# Designing an antibody Fv against a core-binding domain

The starting design is an antibody Fv whose heavy chain lies across two helices and a loop of its target, a core-binding (CB) domain-containing protein from an Actinomycetota bacterium. All structures and outcomes here are computed predictions, untested by experiment.

Target: MASDSSIEIFLSHLSVERGMSKNTLQSYRRDLHSFQEFLSLRNRSISSAETADVEAFISSLKDGELKPSSIARTVVAIRILHVK

Starting design: VH: QVQLQQSGSEMARPGASVKLPCKASGDDNVRARIHWVKQRHGHGPEWIGNIDLFDGDTNYAEKFKNKVTLTVDRSSRTVYMHLSRLTSEDSAVYYCTRVKGREGLGYWGQGTSLTVSS VL: DILMTQTPLSLPVSLGDQASISCRSSQNLLDSNGNILLEWYLQRPGQSPKLLIYKASNRASGVPDRFSGSGSGTDFTLKISRVEAEDLGIYYCFQSLKYPRTFGGGTKLEIK

Modelled complex:
């Protein structure tokens, strides 16, 4: 099983530079891996993702019975990932 | 279109175990929660539990915790309900089902009829 | 566990009649957002259940407007304004507020 090094690099930055807790980083890891898997089913990557892909993903999370707080956390994780 | 595919019929002997599949298809949703419902002939449905297709997180009704184990194969998007120590009380139709949008359980499999007989 | 009690157990009707089915929960079904997590399902003979009403009063997509749900607190009602042959079967109320999820015992709508 290949891991996505871009997510782990990103999480490493958050751990070192922002001092985020282990629980927060674990939650973001789950969020971002679910986003990456969603994108791969659509033949996209995190780097090629567009606004429409993010909107489609968020819509799919609502169908998945995730709590509003979990959806909100996922949105935050995606936004931080795409900030330069 | 979202579909939940189940086997039509399963047979088993008392004391055995059985593994009932539910294959989710028809959309790209990675996070989906599959619920299981038991319905004995002539009775109302009973909620058994559910499982998240992505991470395998489970919830069970207390009466089923020692009878049922839910697992997921993410690559095939298939949930399995494992029933153990089968008795005639386990003979029933078992449905898998999933929430549709922000409504209720709008996607249903056709049900698997399990017959446990000596 | 939240107990769901339906009345009547059987409701004989003629086609075109209005029908009314009651469900009582052992506790209120409000979530933290003020939604009432009560659903109604129809199970026709030999078929899987079909969602009719969610959040007590919202019709699911594709459900005819002759179906309406109402209620608050612990008392809920499903009404069918003009019963058609396709409406015959067993109706179940269902709560999705707490685990375990629970169904009512059912109300059979049948021709008299």

Binder residues carry H: or L: for heavy or light chain, target residues have no prefix, and numbering is sequential along each chain. In CDR-H1, H:N29, H:V30 and H:R31 cover the helical residues S34, E37, F38, S60 and L61. H:F54 rests on H33 and S34, and framework H:R74 forms a salt bridge with E37. H:R33, H:H35 and H:V99 surround E65 in the target's loop. Each variant is built on, and compared with, the best design so far, the incumbent.

1. After H:A32L and H:V99Y, does the binder bind more or less avidly? Apparently neither; predicted binding looks unchanged. In CDR-H3, tyrosine packs against E65 as valine did, while H:L32 loses alanine's faint touch on G64. The extra bulk finds no new partner, and the starting design remains the incumbent.

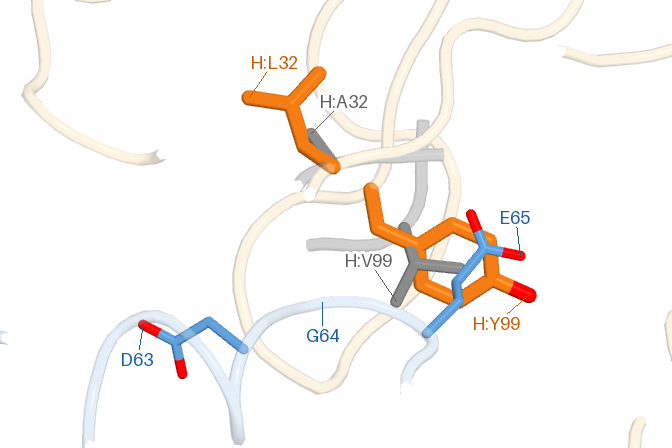
H:V99Y and H:A32L beside D63, G64 and E65, with old side chains gray, new ones orange and target residues blue. The close-ups each come from a single predicted structure, whose polar contacts are dashed; only those that persist from model to model count as bonds in the text.

2. H:D28M with H:R31D would impair recognition of the target: true? True, and severely in the prediction, which yields no reliable pose. H:D28 only grazed F38, L41 and R42, but H:R31 lay against S34, L61 and L66. A short, charged aspartate probably cannot cover those leucines as arginine's long stem does, though neither mutation is tested alone.

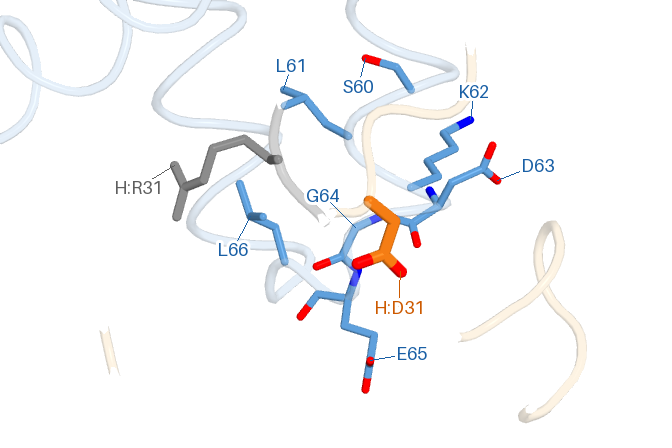
H:R31D near L61 and L66, with the variant laid onto the earlier pose.

3. Gain, loss or no change from H:D28N and H:V99I? A predicted gain. H:N28 makes no lasting contact, while isoleucine, one carbon larger than valine, packs against G64 as well as E65. The pose shifts, letting H:N29 hydrogen-bond to the backbone of S60 and D63, although H:R31 nears the like-charged R30. Either mutation could be responsible, and both enter the new incumbent.

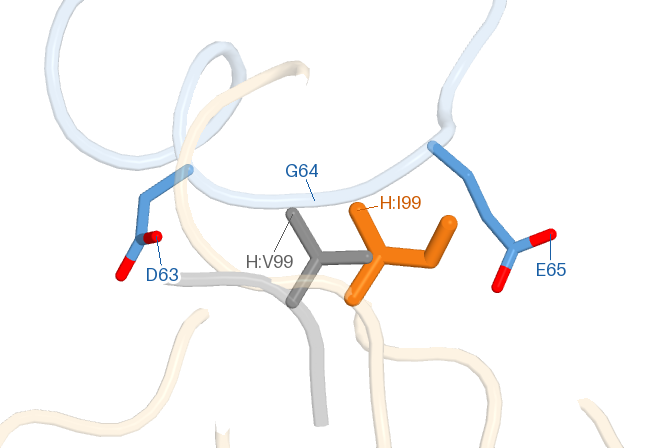
H:V99I beside D63, G64 and E65.

4. Does L:L37E favour binding or disfavour it? The prediction disfavours it. Neither side chain at this CDR-L1 position holds a target contact, yet H:N29 loses its bond to D63 and H:R77 leaves L41. The effect seems indirect, and the local contacts do not explain it.

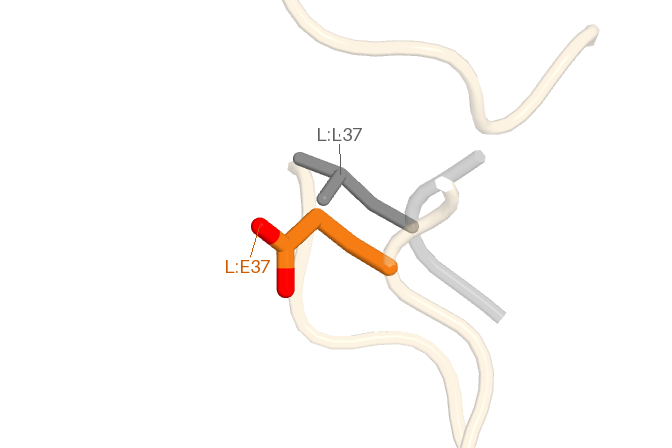
L:L37E, with no target residue close enough to draw.

5. Do H:N29H and H:G101T affect how the binder binds? They seem to: predicted binding weakens. Asparagine bonded to the backbone of S60 and D63, and glycine's backbone bonded to D63 and G64. Both larger replacements bond to D63, but the bonds to S60 and G64 vanish, the pose shifts, and H:R98 loses its hold on D63's backbone. Small residues may fit this loop better.

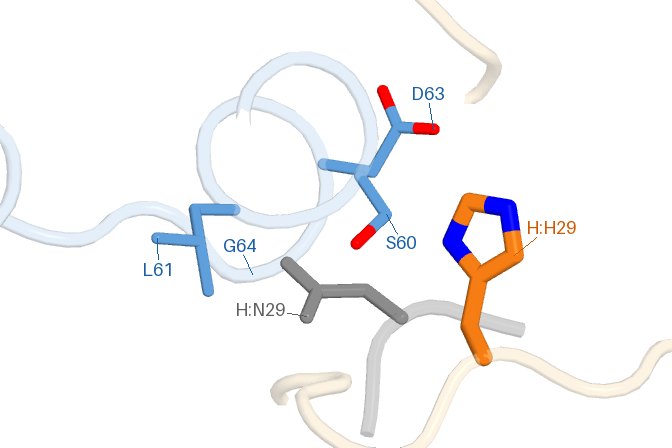
H:N29H beside S60, L61, D63 and G64.

6. After H:R98W, is binding more or less avid? Far less avid, the prediction suggests, with no dependable pose. This CDR-H3 arginine held D63 through both a salt bridge and a hydrogen bond to its backbone. Tryptophan cannot supply the charge, and its rigid ring may also crowd the loop.

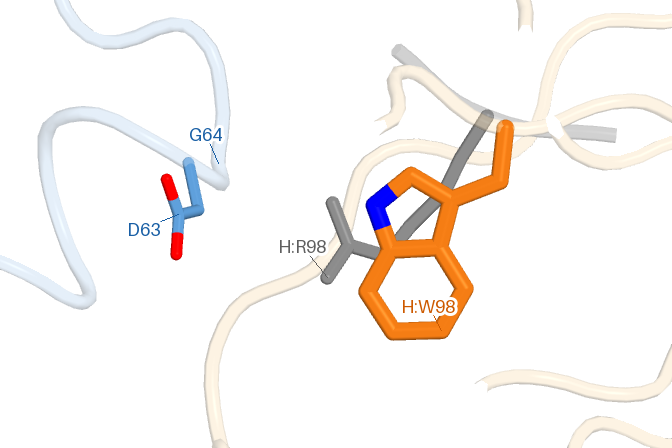
H:R98W beside D63 and G64.

7. Is it true that H:N29T with H:F54S would impair recognition? It is; the predicted loss is large and the pose uncertain. H:N29 gripped the backbone of S60 and D63, while the CDR-H2 ring of H:F54 spread over R30, H33, S34 and E37. Threonine has less reach and serine covers little surface, so either change could be costly.

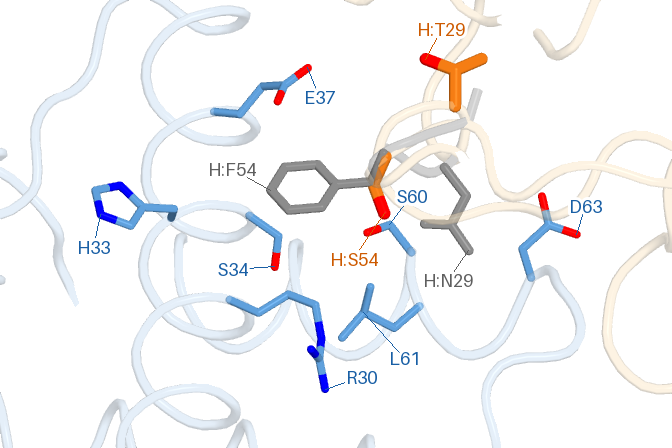
H:F54S and H:N29T near H33, S34, E37, S60 and D63, with the variant laid onto the earlier pose.

8. Is H:D27S a gain, a loss or no change? A predicted loss. Neither residue keeps steady contact with the target, but the pose moves: H:R102 gains a salt bridge with D63, while H:N29 loses its bond there and H:R77 leaves L41. Aspartate may help position CDR-H1, though the contacts leave the cause open.

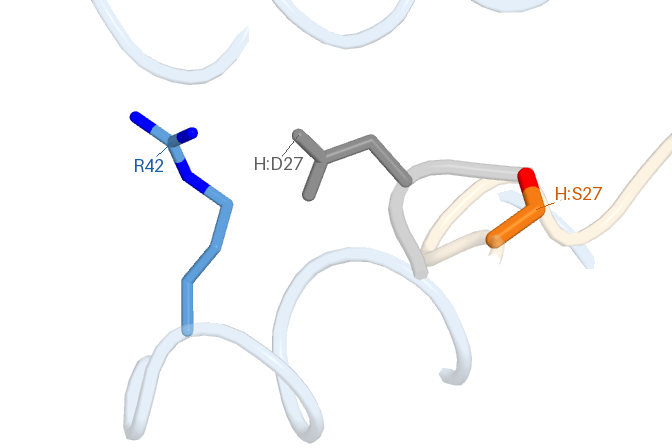
H:D27S near R42.

9. Do H:V30E and H:R98K favour binding or disfavour it? They strongly disfavour it in the prediction, and no trustworthy pose emerges. Valine sat against S34 and F38, a poor setting for a carboxylate. Lysine keeps arginine's charge but lacks the forked head suited to holding D63 in two ways. Their separate costs are unknown.

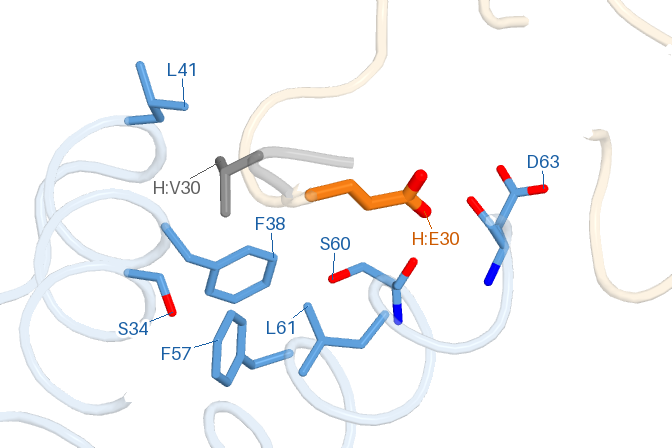
H:V30E near S34, F38 and L61, with the variant laid onto the earlier pose.

10. Tell me whether H:R31M and H:R102D affect binding. They seem to: predicted binding weakens sharply, leaving no settled pose. Methionine could plausibly mimic the packing of H:R31 on L61 and L66. Aspartate is a greater departure from H:R102, which lay along K62 and bonded to the backbone of G64 and L66. Still, the pair cannot be separated.

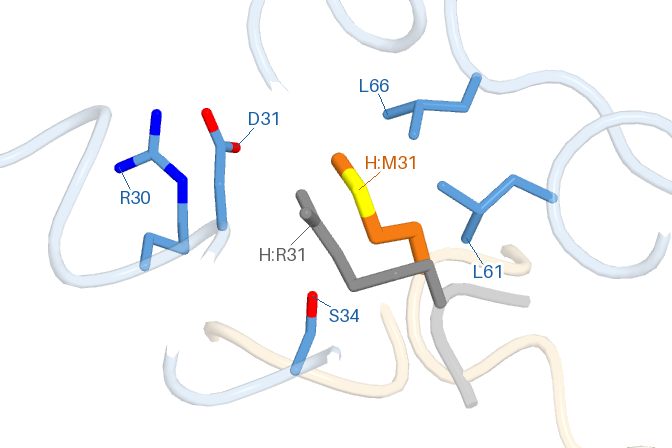
H:R31M near R30, S34, L61 and L66, with the variant laid onto the earlier pose.

11. Does H:D55Q make binding more or less avid? More avid, the prediction suggests. The CDR-H2 aspartate only brushed R30, whereas the longer, neutral glutamine packs against it. Reach appears to matter more here than opposite charge. This variant becomes the incumbent.

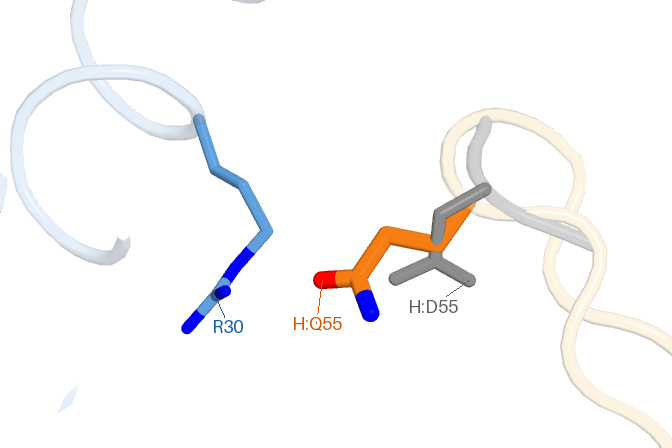
H:D55Q beside R30.

12. H:D27K with H:Y107H would impair recognition: true? True, with a steep predicted loss and no reliable pose. In the present incumbent H:D27 forms a salt bridge with R42, which lysine would be expected to repel. H:Y107 in CDR-H3 packs against D63 and hydrogen-bonds to it, and the shorter histidine may fall short. Both could contribute.

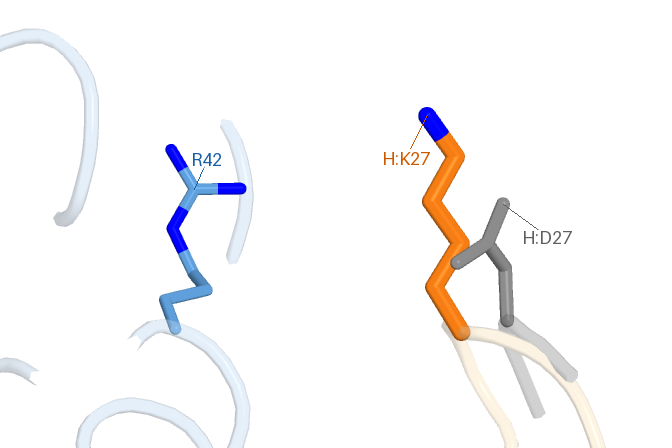
H:D27K near R42.

13. Gain, loss or no change from H:I99L? A large predicted loss, with the pose left uncertain. Isoleucine fitted against G64 and E65, and leucine has the same atoms branched differently, which suggests a problem of shape. Tyrosine was tolerated here in variant 1, on a different background, so size or branching alone gives no simple rule.

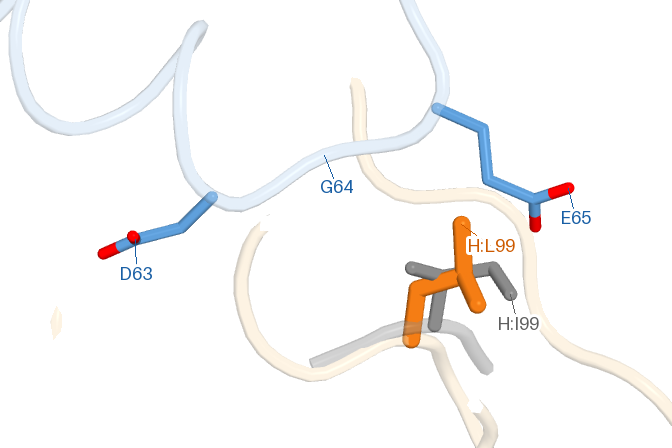
H:I99L beside D63, G64 and E65.

14. Does H:R33M favour binding or disfavour it? Neither, in the prediction. This CDR-H1 arginine packed against E65 without a salt bridge, and methionine does the same. The long stem, more than the charge, seems to do the work. The incumbent keeps arginine.

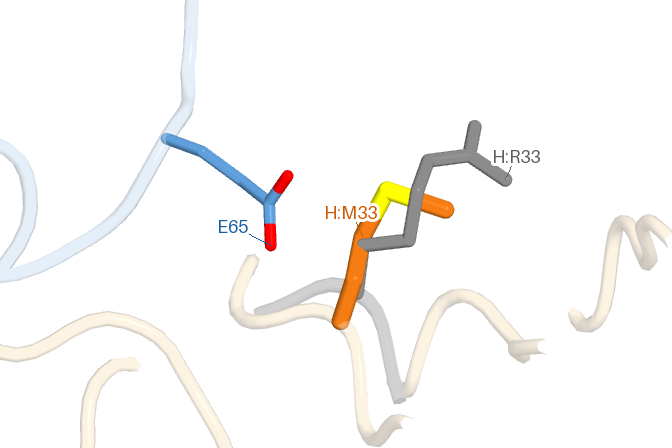
H:R33M beside E65.

15. Does H:V30N affect how the binder binds? It seems to: predicted binding weakens greatly. Asparagine makes a hydrogen bond to the backbone of S34 but gives up valine's packing on S34 and F38, and H:R31 nears the like-charged R73. Along with variant 9, this suggests that the site needs a nonpolar side chain.

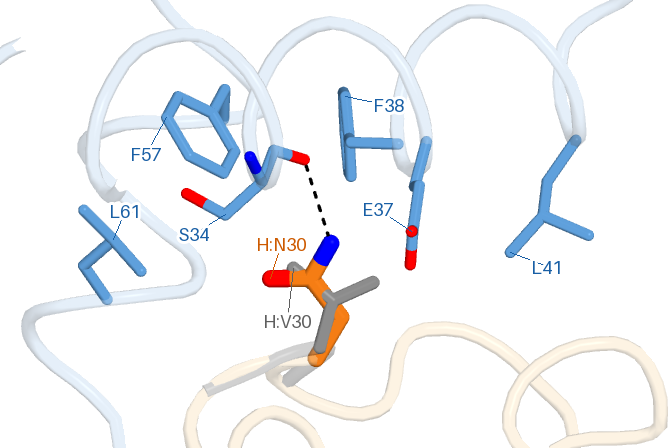
H:V30N beside S34, E37 and F38.

16. After H:D52E and H:E103R, is binding more or less avid? More avid, by prediction. Neither position, in CDR-H2 and CDR-H3 respectively, keeps a target contact before or after. Elsewhere H:V30 adds packing on E37 and H:R102 on P68, while H:G101 and H:R102 each lose a bond to G64. The benefit may come from resettled loops, but the contacts do not show how. Both mutations join the incumbent.

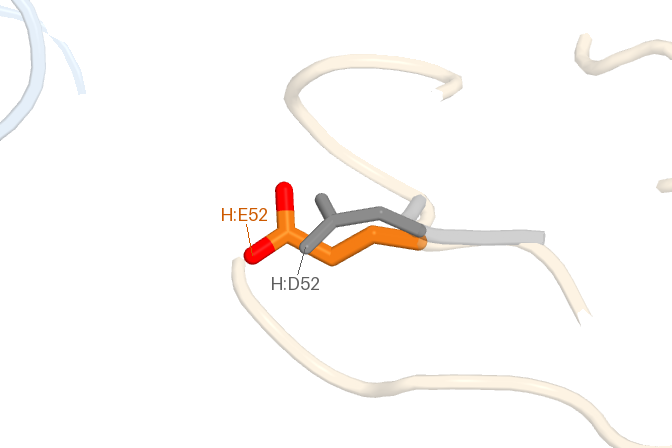
H:D52E, with no target residue close enough to draw.

17. Is it true that H:H35E with H:R102S would impair recognition? It is, and the predicted damage is large. Histidine's hydrogen bond to E65 gives way to two neighbouring negative charges. Serine bonds to the backbone of G64 but loses arginine's contacts with K62, L66 and P68. New salt bridges, H:R33 to E65 and H:R77 to E37, apparently cannot compensate.

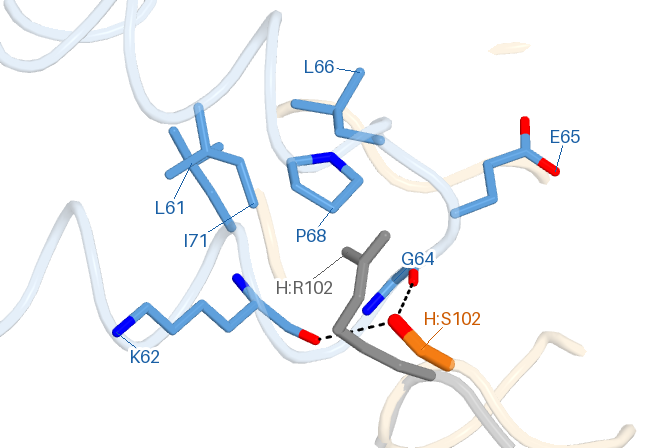
H:R102S near K62, G64, L66 and P68.

18. Are H:R98N and H:Y107N a gain, a loss or no change? A predicted loss. Both original side chains held D63, and neither short asparagine stays in touch with the target. H:N29 also lets go of D63, though H:G101 and H:R102 find new backbone bonds. The drop is milder than with H:R98W, suggesting that tryptophan's bulk added to the cost of losing arginine.

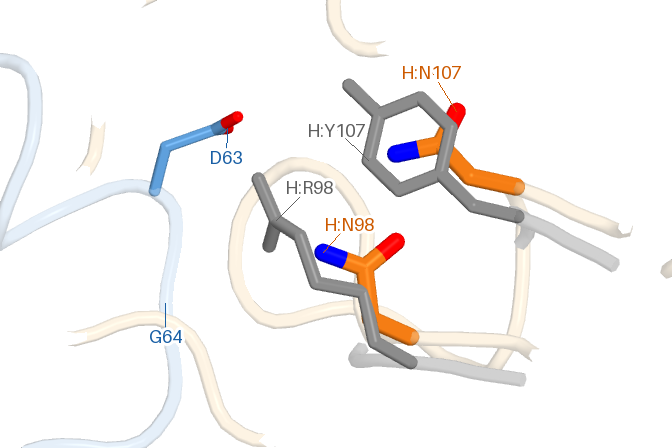
H:R98N and H:Y107N beside D63 and G64.

The best design overall is variant 16, carrying H:D28N, H:D52E, H:D55Q, H:V99I and H:E103R. It is predicted to bind far better than the starting design, and its interface is modelled with confidence.

Final design: VH: QVQLQQSGSEMARPGASVKLPCKASGDNNVRARIHWVKQRHGHGPEWIGNIELFQGDTNYAEKFKNKVTLTVDRSSRTVYMHLSRLTSEDSAVYYCTRIKGRRGLGYWGQGTSLTVSS VL: DILMTQTPLSLPVSLGDQASISCRSSQNLLDSNGNILLEWYLQRPGQSPKLLIYKASNRASGVPDRFSGSGSGTDFTLKISRVEAEDLGIYYCFQSLKYPRTFGGGTKLEIK

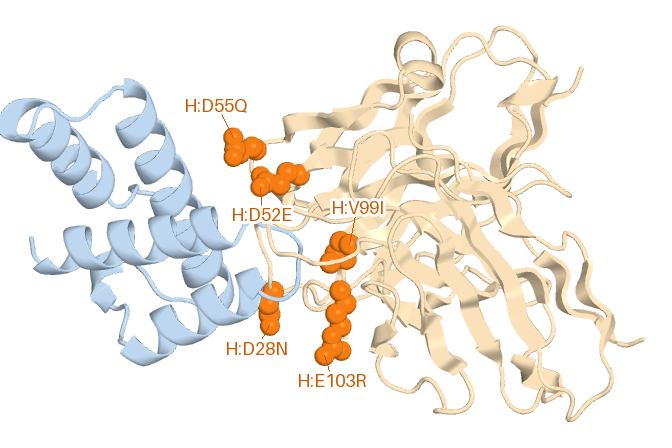
The final complex, with the target pale blue, the binder pale orange and side chains that differ from the start as orange spheres.

On the target's loop, the predictions favour surrounding D63 with hydrogen-bonding partners: H:R98 with its positive charge, H:Y107, H:N29 and the backbone of H:G101. G64 and E65 suit the shape of H:I99, with H:H35 bonding to E65 and a long side chain, charged or not, at H:33. The long H:R102 spans K62 to P68.

On the helices, they favour nonpolar H:V30 against F38, aromatic H:F54 over H33 and S34, the stem of H:R31 against L61 and L66, and H:Q55 reaching R30. H:R74 pairs with E37, and acidic H:D27 is worth keeping near R42.

The predictions argue against polar residues at H:30, tryptophan at H:98, leucine at H:99 and glutamate at L:37. Paired mutations suggest, less firmly, avoiding an acid facing E65 and any shortening of the side chains that reach the loop.